# Fitting a helical minibinder to an ABM domain-containing protein

The site on this ABM domain-containing protein from Alphaproteobacteria posed a problem of mixed chemistry. Flexible, greasy methionines lay beside a proline-containing turn, a strand and several charged side chains, so a binder had to cover nonpolar surface while accommodating polar groups. Nothing was tested at the bench, and all structures and binding effects here were computed.

Target sequence: MKTLLLFTLINLSGAGAAFAETCGTVKDDTATTAEIVEFRLVDGATQEQFLASAQATTEYLCETDGFVRRSLSRDETGLWTDYVEWTSAELAKTAAEAAMQREDMMPFMMAIDPETISLRYADISTIE

Starting binder sequence: SEKEKMLKELRPTMKEFLAIERESKRIVANPKSSEKEKAEALEAVLILRLILYKMRIYDQINS

Backbone model:
Amino acid sequence: MKTLLLFTLINLSGAGAAFAETCGTVKDDTATTAEIVEFRLVDGATQEQFLASAQATTEYLCETDGFVRRSLSRDETGLWTDYVEWTSAELAKTAAEAAMQREDMMPFMMAIDPETISLRYADISTIE
Amino acid sequence: SEKEKMLKELRPTMKEFLAIERESKRIVANPKSSEKEKAEALEAVLILRLILYKMRIYDQINS
Repeated sequence: MKTLLLFTLINLSGAGAAFAETCGTVKDDTATTAEIVEFRLVDGATQEQFLASAQATTEYLCETDGFVRRSLSRDETGLWTDYVEWTSAELAKTAAEAAMQREDMMPFMMAIDPETISLRYADISTIE
Repeated sequence: SEKEKMLKELRPTMKEFLAIERESKRIVANPKSSEKEKAEALEAVLILRLILYKMRIYDQINS
């Protein structure tokens, strides 16, 4: 009976809805700090290669204490913004220092023009 | 200490790192450079780029 397969898919769909999270469950609304990084890529780095290198950064962030969510964007001029939300600025800074020691982060770091880097931390306000 | 002070004064500055990177890029672009010279200069560019990245991030974290 194809009906039993439909019930199984419905149950998996209910549990599978949580799969949509790249790193698993989104943390609750405790994000307090935005880490805002702007940069351009080095000459010869392509968007495709850079996005492939960013995969290791996603895996790292997902395992990192204090990480809440991330959005990586690029404007029409080629300016990238790596926007990350954290539960505290201290954890964000600790994570950045640790990331710089990781060999699997090297392709991501090497694609970025260091002269173009701008980094700042901002307090997140809740608007209800 | 005096030793730490001397080592700090001997360390390349950001501007010196950028000048070395610029010279290494010039070697890579020069058609008269040997393949060995180009490979060594390219390695220097990549290493200096990584150092500059880390210095920029550390500076911003501590500001």

The 63-residue binder approached mainly through helix 2, with helix 1 alongside the target's E115. Each candidate was made from, and compared with, the working design, meaning the best one up to that point.

## The methionine patch and its edge

I57F, in binder helix 2, was expected to hurt binding. The isoleucine had rested on the target's M100, whereas the phenylalanine variant could not be placed with confidence. A rigid ring may have needed more room than was available.

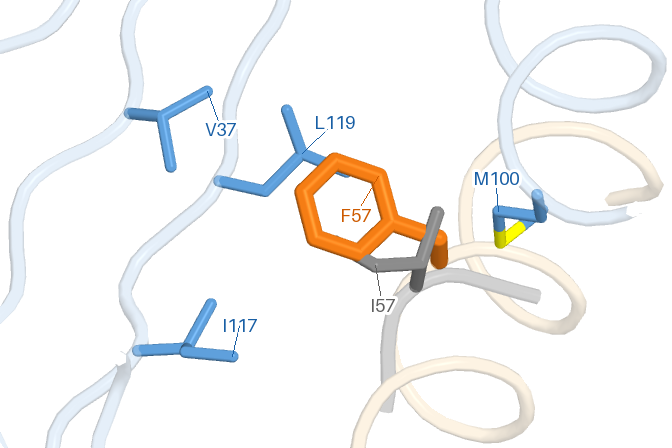
I57F near target M100, I117 and L119, with the old side chain gray, the new one orange and target residues blue. The close-ups each come from a single predicted structure, whose polar contacts are dashed; the text counts only contacts that most of the models share.

Y53Q was expected to hurt badly. The binder's tyrosine had spanned target M100, M109, I112 and I117, and without it no reliable pose emerged. A slim, polar glutamine was probably a poor substitute for a broad aromatic face among these nonpolar side chains.

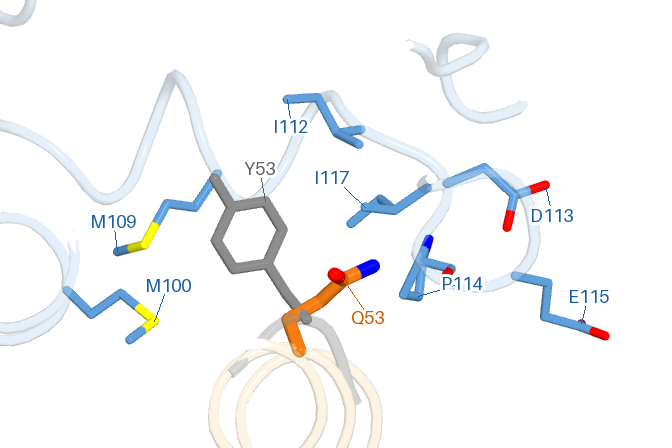
Y53Q laid onto the earlier pose, near target M100, M109, I112 and I117.

I61M, near the end of helix 2, was expected to help. Isoleucine had packed against target K93 and hydrogen-bonded to it through the backbone. Methionine kept both interactions and extended to E97 and Y121, plausibly because its unbranched chain could bend and reach farther. The working design now carried M61.

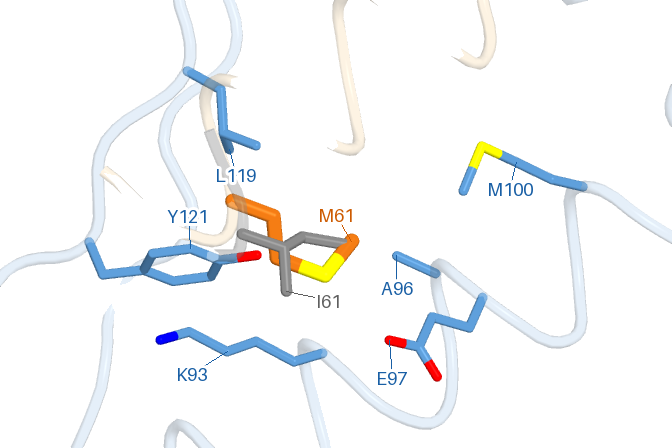
I61M with target K93, E97 and Y121.

## The two ends of the helix 2 interface

With R49A, the mutation was expected to hurt severely. The binder's arginine had lain against target V42, M110 and P114 while hydrogen-bonding to the backbone of M110. Alanine, which gave no dependable pose, could supply neither that bond nor much packing.

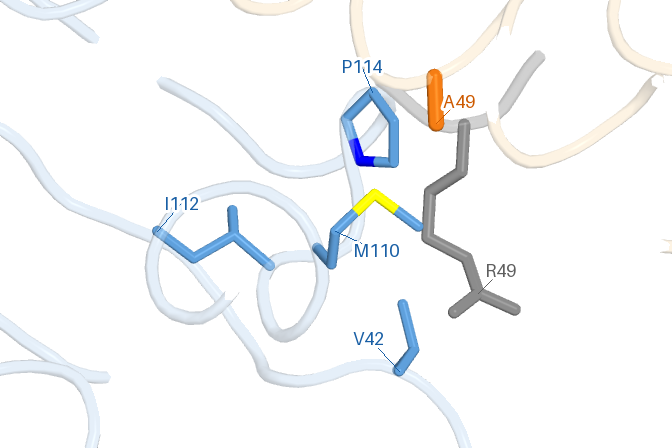
R49A overlaid on the earlier pose, with target V42, M110 and P114.

R49I was also expected to hurt a great deal, and its placement was uncertain. Isoleucine offered nonpolar bulk but no side-chain donor for target M110, suggesting that greasy contact alone was insufficient here.

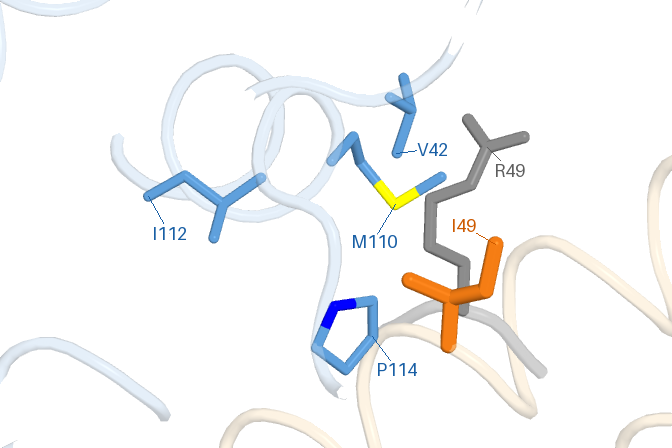
R49I superimposed on the earlier pose, near target V42, M110 and P114.

M61R was expected to hurt heavily. The methionine's fit against target K93, E97 and Y121 gave way to an unresolved pose. Although arginine might have paired with E97, it could also have brought positive charge close to K93 at a spot suited to nonpolar packing.

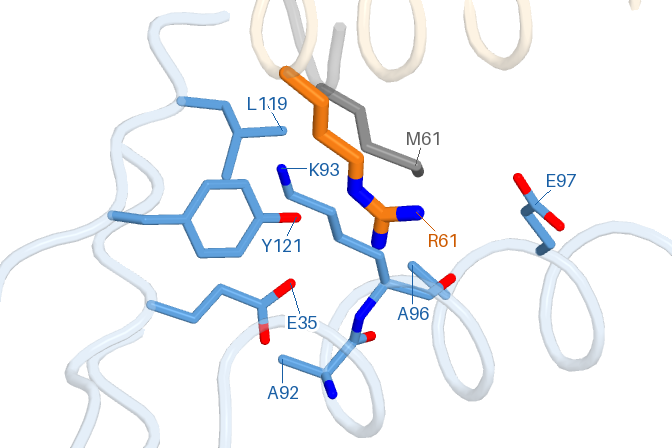
M61R laid onto the earlier pose, among target K93, E97 and Y121.

Together, R49Y and L52Y were expected to hurt considerably. Binder Y49 touched only target V42, losing the M110 hydrogen bond and the packing on M110 and P114, while Y52 met P114 as leucine had. The losses pointed toward position 49, but neither mutation was tested alone.

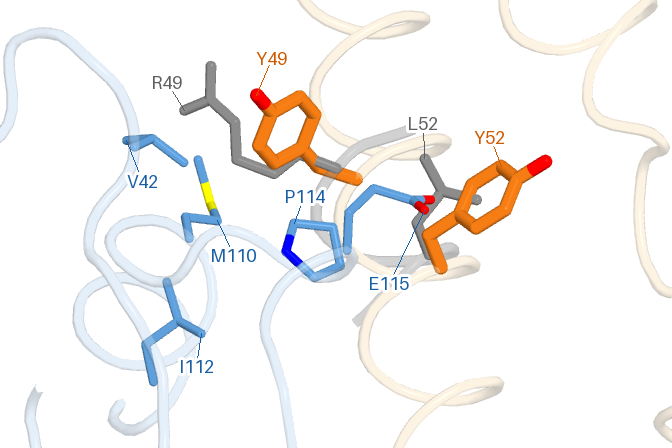
R49Y and L52Y with target V42, M110 and P114.

R56Y, further along helix 2, was expected to hurt greatly. Arginine had hydrogen-bonded to the backbone of target P114 and leaned on P114 and I117. The variant had no trustworthy pose, perhaps because a stiff ring crowded this turn.

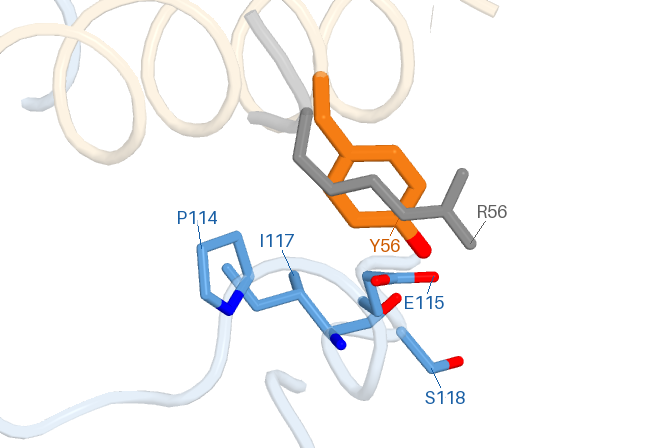
R56Y overlaid on the earlier pose, beside target P114, E115 and I117.

M61L was expected to hurt. Leucine still touched target K93, E97 and Y121, and added L119, but the backbone hydrogen bond to K93 disappeared, as did binder R49's packing on P114. Branching may have nudged the helix out of position despite the extra contact.

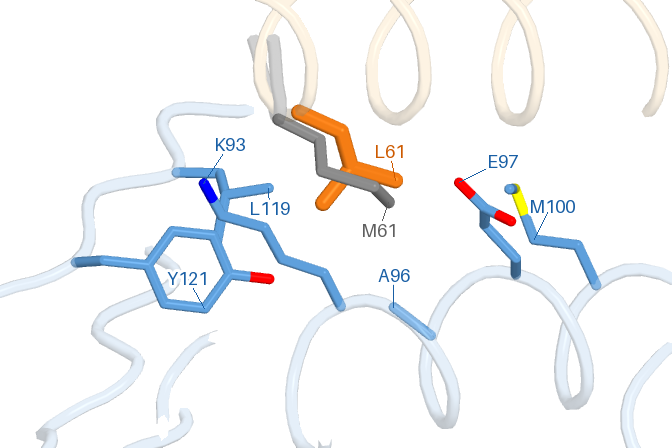
M61L with target K93, E97, L119 and Y121.

Pairing L46I with M61Y was expected to hurt substantially. Binder L46 had covered target M110, while M61 had occupied the K93 end of the site, and the double mutant could not be positioned reliably. Either the shifted branch at 46 or the ring at 61 could have been responsible.

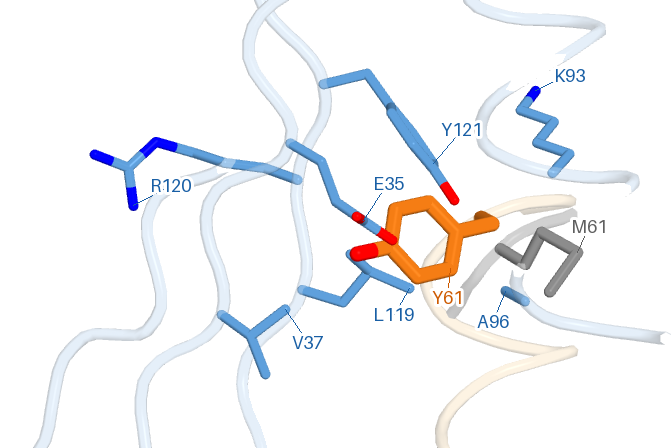
M61Y laid onto the earlier pose, near target K93, L119 and Y121.

The candidate combining Y58H and M61L was expected to hurt sharply and lacked a convincing pose. Binder Y58 had only grazed target E97. Because M61L alone had cost less, histidine apparently added harm in this background, though so faint a contact did not explain why.

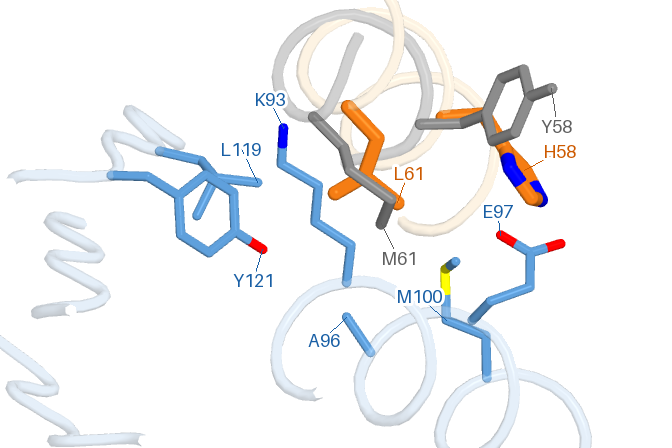
M61L and Y58H near target K93, E97, M100 and Y121.

## Around M110 and M100

L50W was expected to leave binding about the same. Binder L50 had touched target M106, M109 and M110, and tryptophan kept M106 and M109. Binder R22 gained a salt bridge to E115, but R49 lost P114, Y53 lost M100, and M61 lost its hydrogen bond to K93. These shifts may have cancelled out, and leucine stayed.

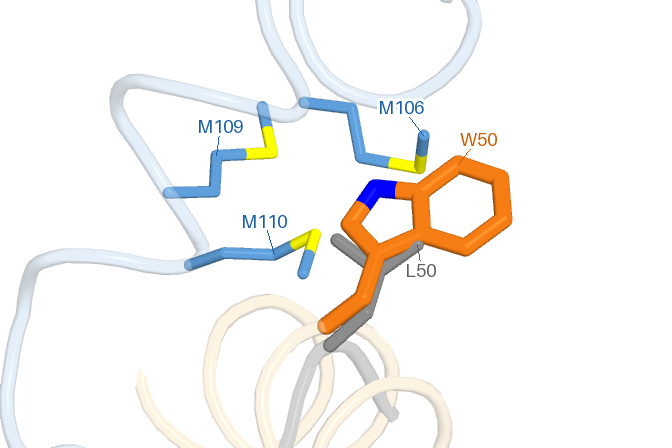
L50W against target M106, M109 and M110.

R49N was expected to help. Asparagine gave up arginine's packing on target V42 and M110 but retained P114 and hydrogen-bonded to the backbones of both M110 and I112. Elsewhere, binder R22 formed a salt bridge with E115, K54 reached M109, and Q60 met I117. A compact amide seemed to match this exposed backbone better than a long cation, and N49 joined the working design.

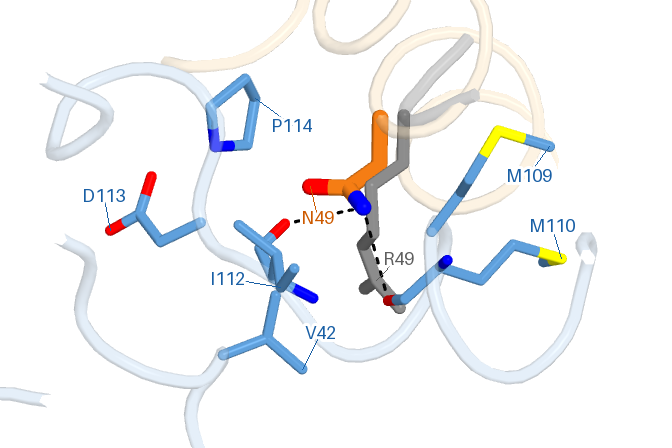
R49N beside target M110, I112 and P114.

Y58K was expected to hurt. In place of tyrosine's glancing contact with target E97, lysine settled on M100 and made no salt bridge. Binder R56 gained packing on P114 but lost its hydrogen bond to the I117 backbone, while L18 and R22 let go of E115. The cost may have come from those distant changes.

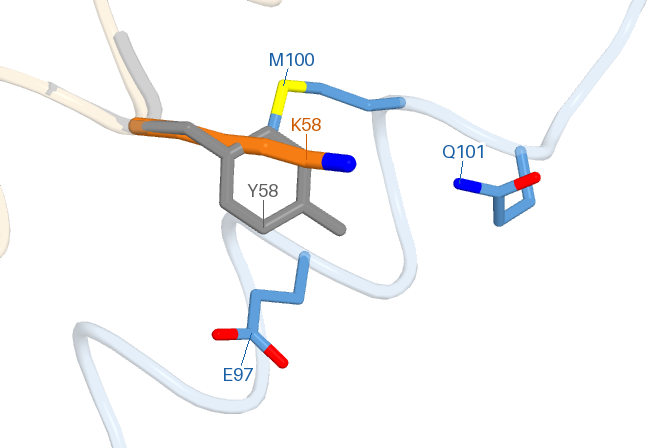
Y58K near target E97, M100 and Q101.

## Helix 1 and the turn at E115

R22K, on binder helix 1, was expected to hurt despite preserving the charge. Arginine had formed a salt bridge with target E115, whereas lysine found no stable partner, and binder R56 again lost its bond to I117. Arginine's longer reach and broader charged head probably suited this carboxylate better.

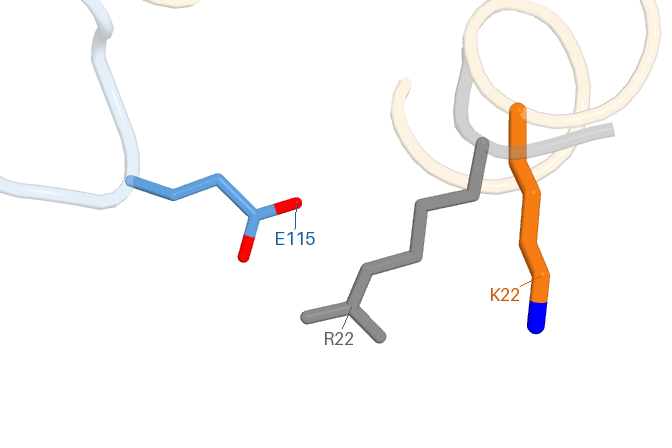
R22K with target E115.

E21F and R56S were jointly expected to help. Binder E21 had made no lasting contact in the working design, but phenylalanine packed on target P114 and E115, and the swap removed a negative charge near E115. Serine surrendered R56's hydrogen bonds to the P114 and I117 backbones, only brushing those residues.

Meanwhile, binder K25 gained a salt bridge to E115, R22 added packing there, and N49 packed on M110, although I57 and Q60 stopped packing on I117. Shrinking position 56 may have let helix 1 move closer, but the mutations' separate contributions remained unknown. Both were kept.

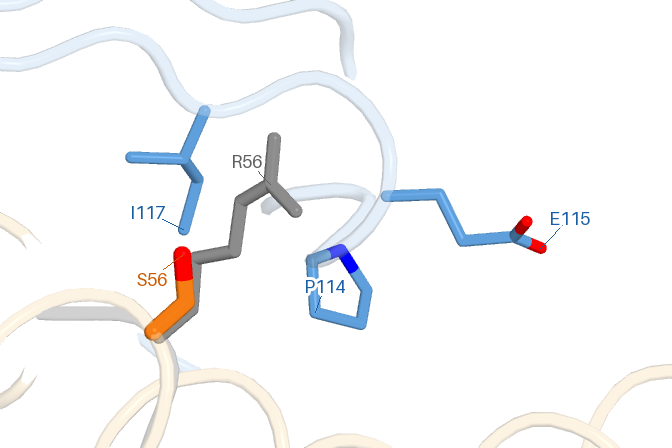
R56S beside target P114, E115 and I117.

## What the site asks of a binder

The best design carried E21F, R49N, R56S and I61M. It had a confidently modelled interface and was predicted to bind far better than the start.

Final binder sequence: SEKEKMLKELRPTMKEFLAIFRESKRIVANPKSSEKEKAEALEAVLILNLILYKMSIYDQMNS

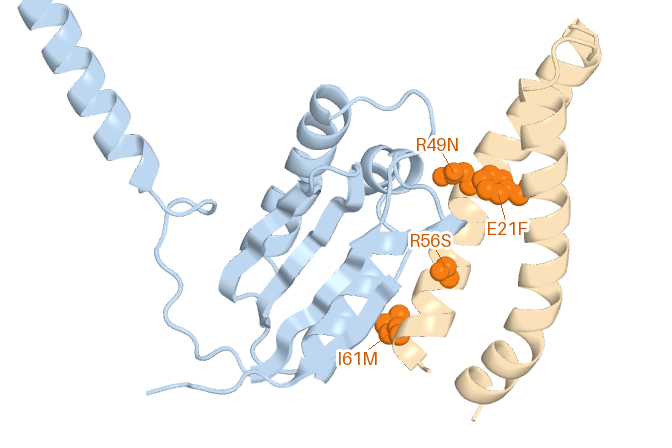
The final complex, with the target pale blue, the binder pale orange and the changed side chains as orange spheres.

The predictions favored a nonpolar core on binder helix 2, with aromatic Y53 over target M100, M109, I112 and I117, flanked by L46, L50 and I57. Position 49 did best with a compact hydrogen-bond donor for the M110 and I112 backbones, and position 61 with flexible methionine against K93, E97 and Y121. Around target P114 and E115, they favored binder R22 and K25 for charge pairing, plus F21 in combination with a small S56.

They argued against glutamine at 53, purely nonpolar side chains at 49, rings at 56 or 57, and branching or positive charge at 61. Lysine was a poor replacement for either R22 or Y58, and extra bulk at 50 brought no predicted gain.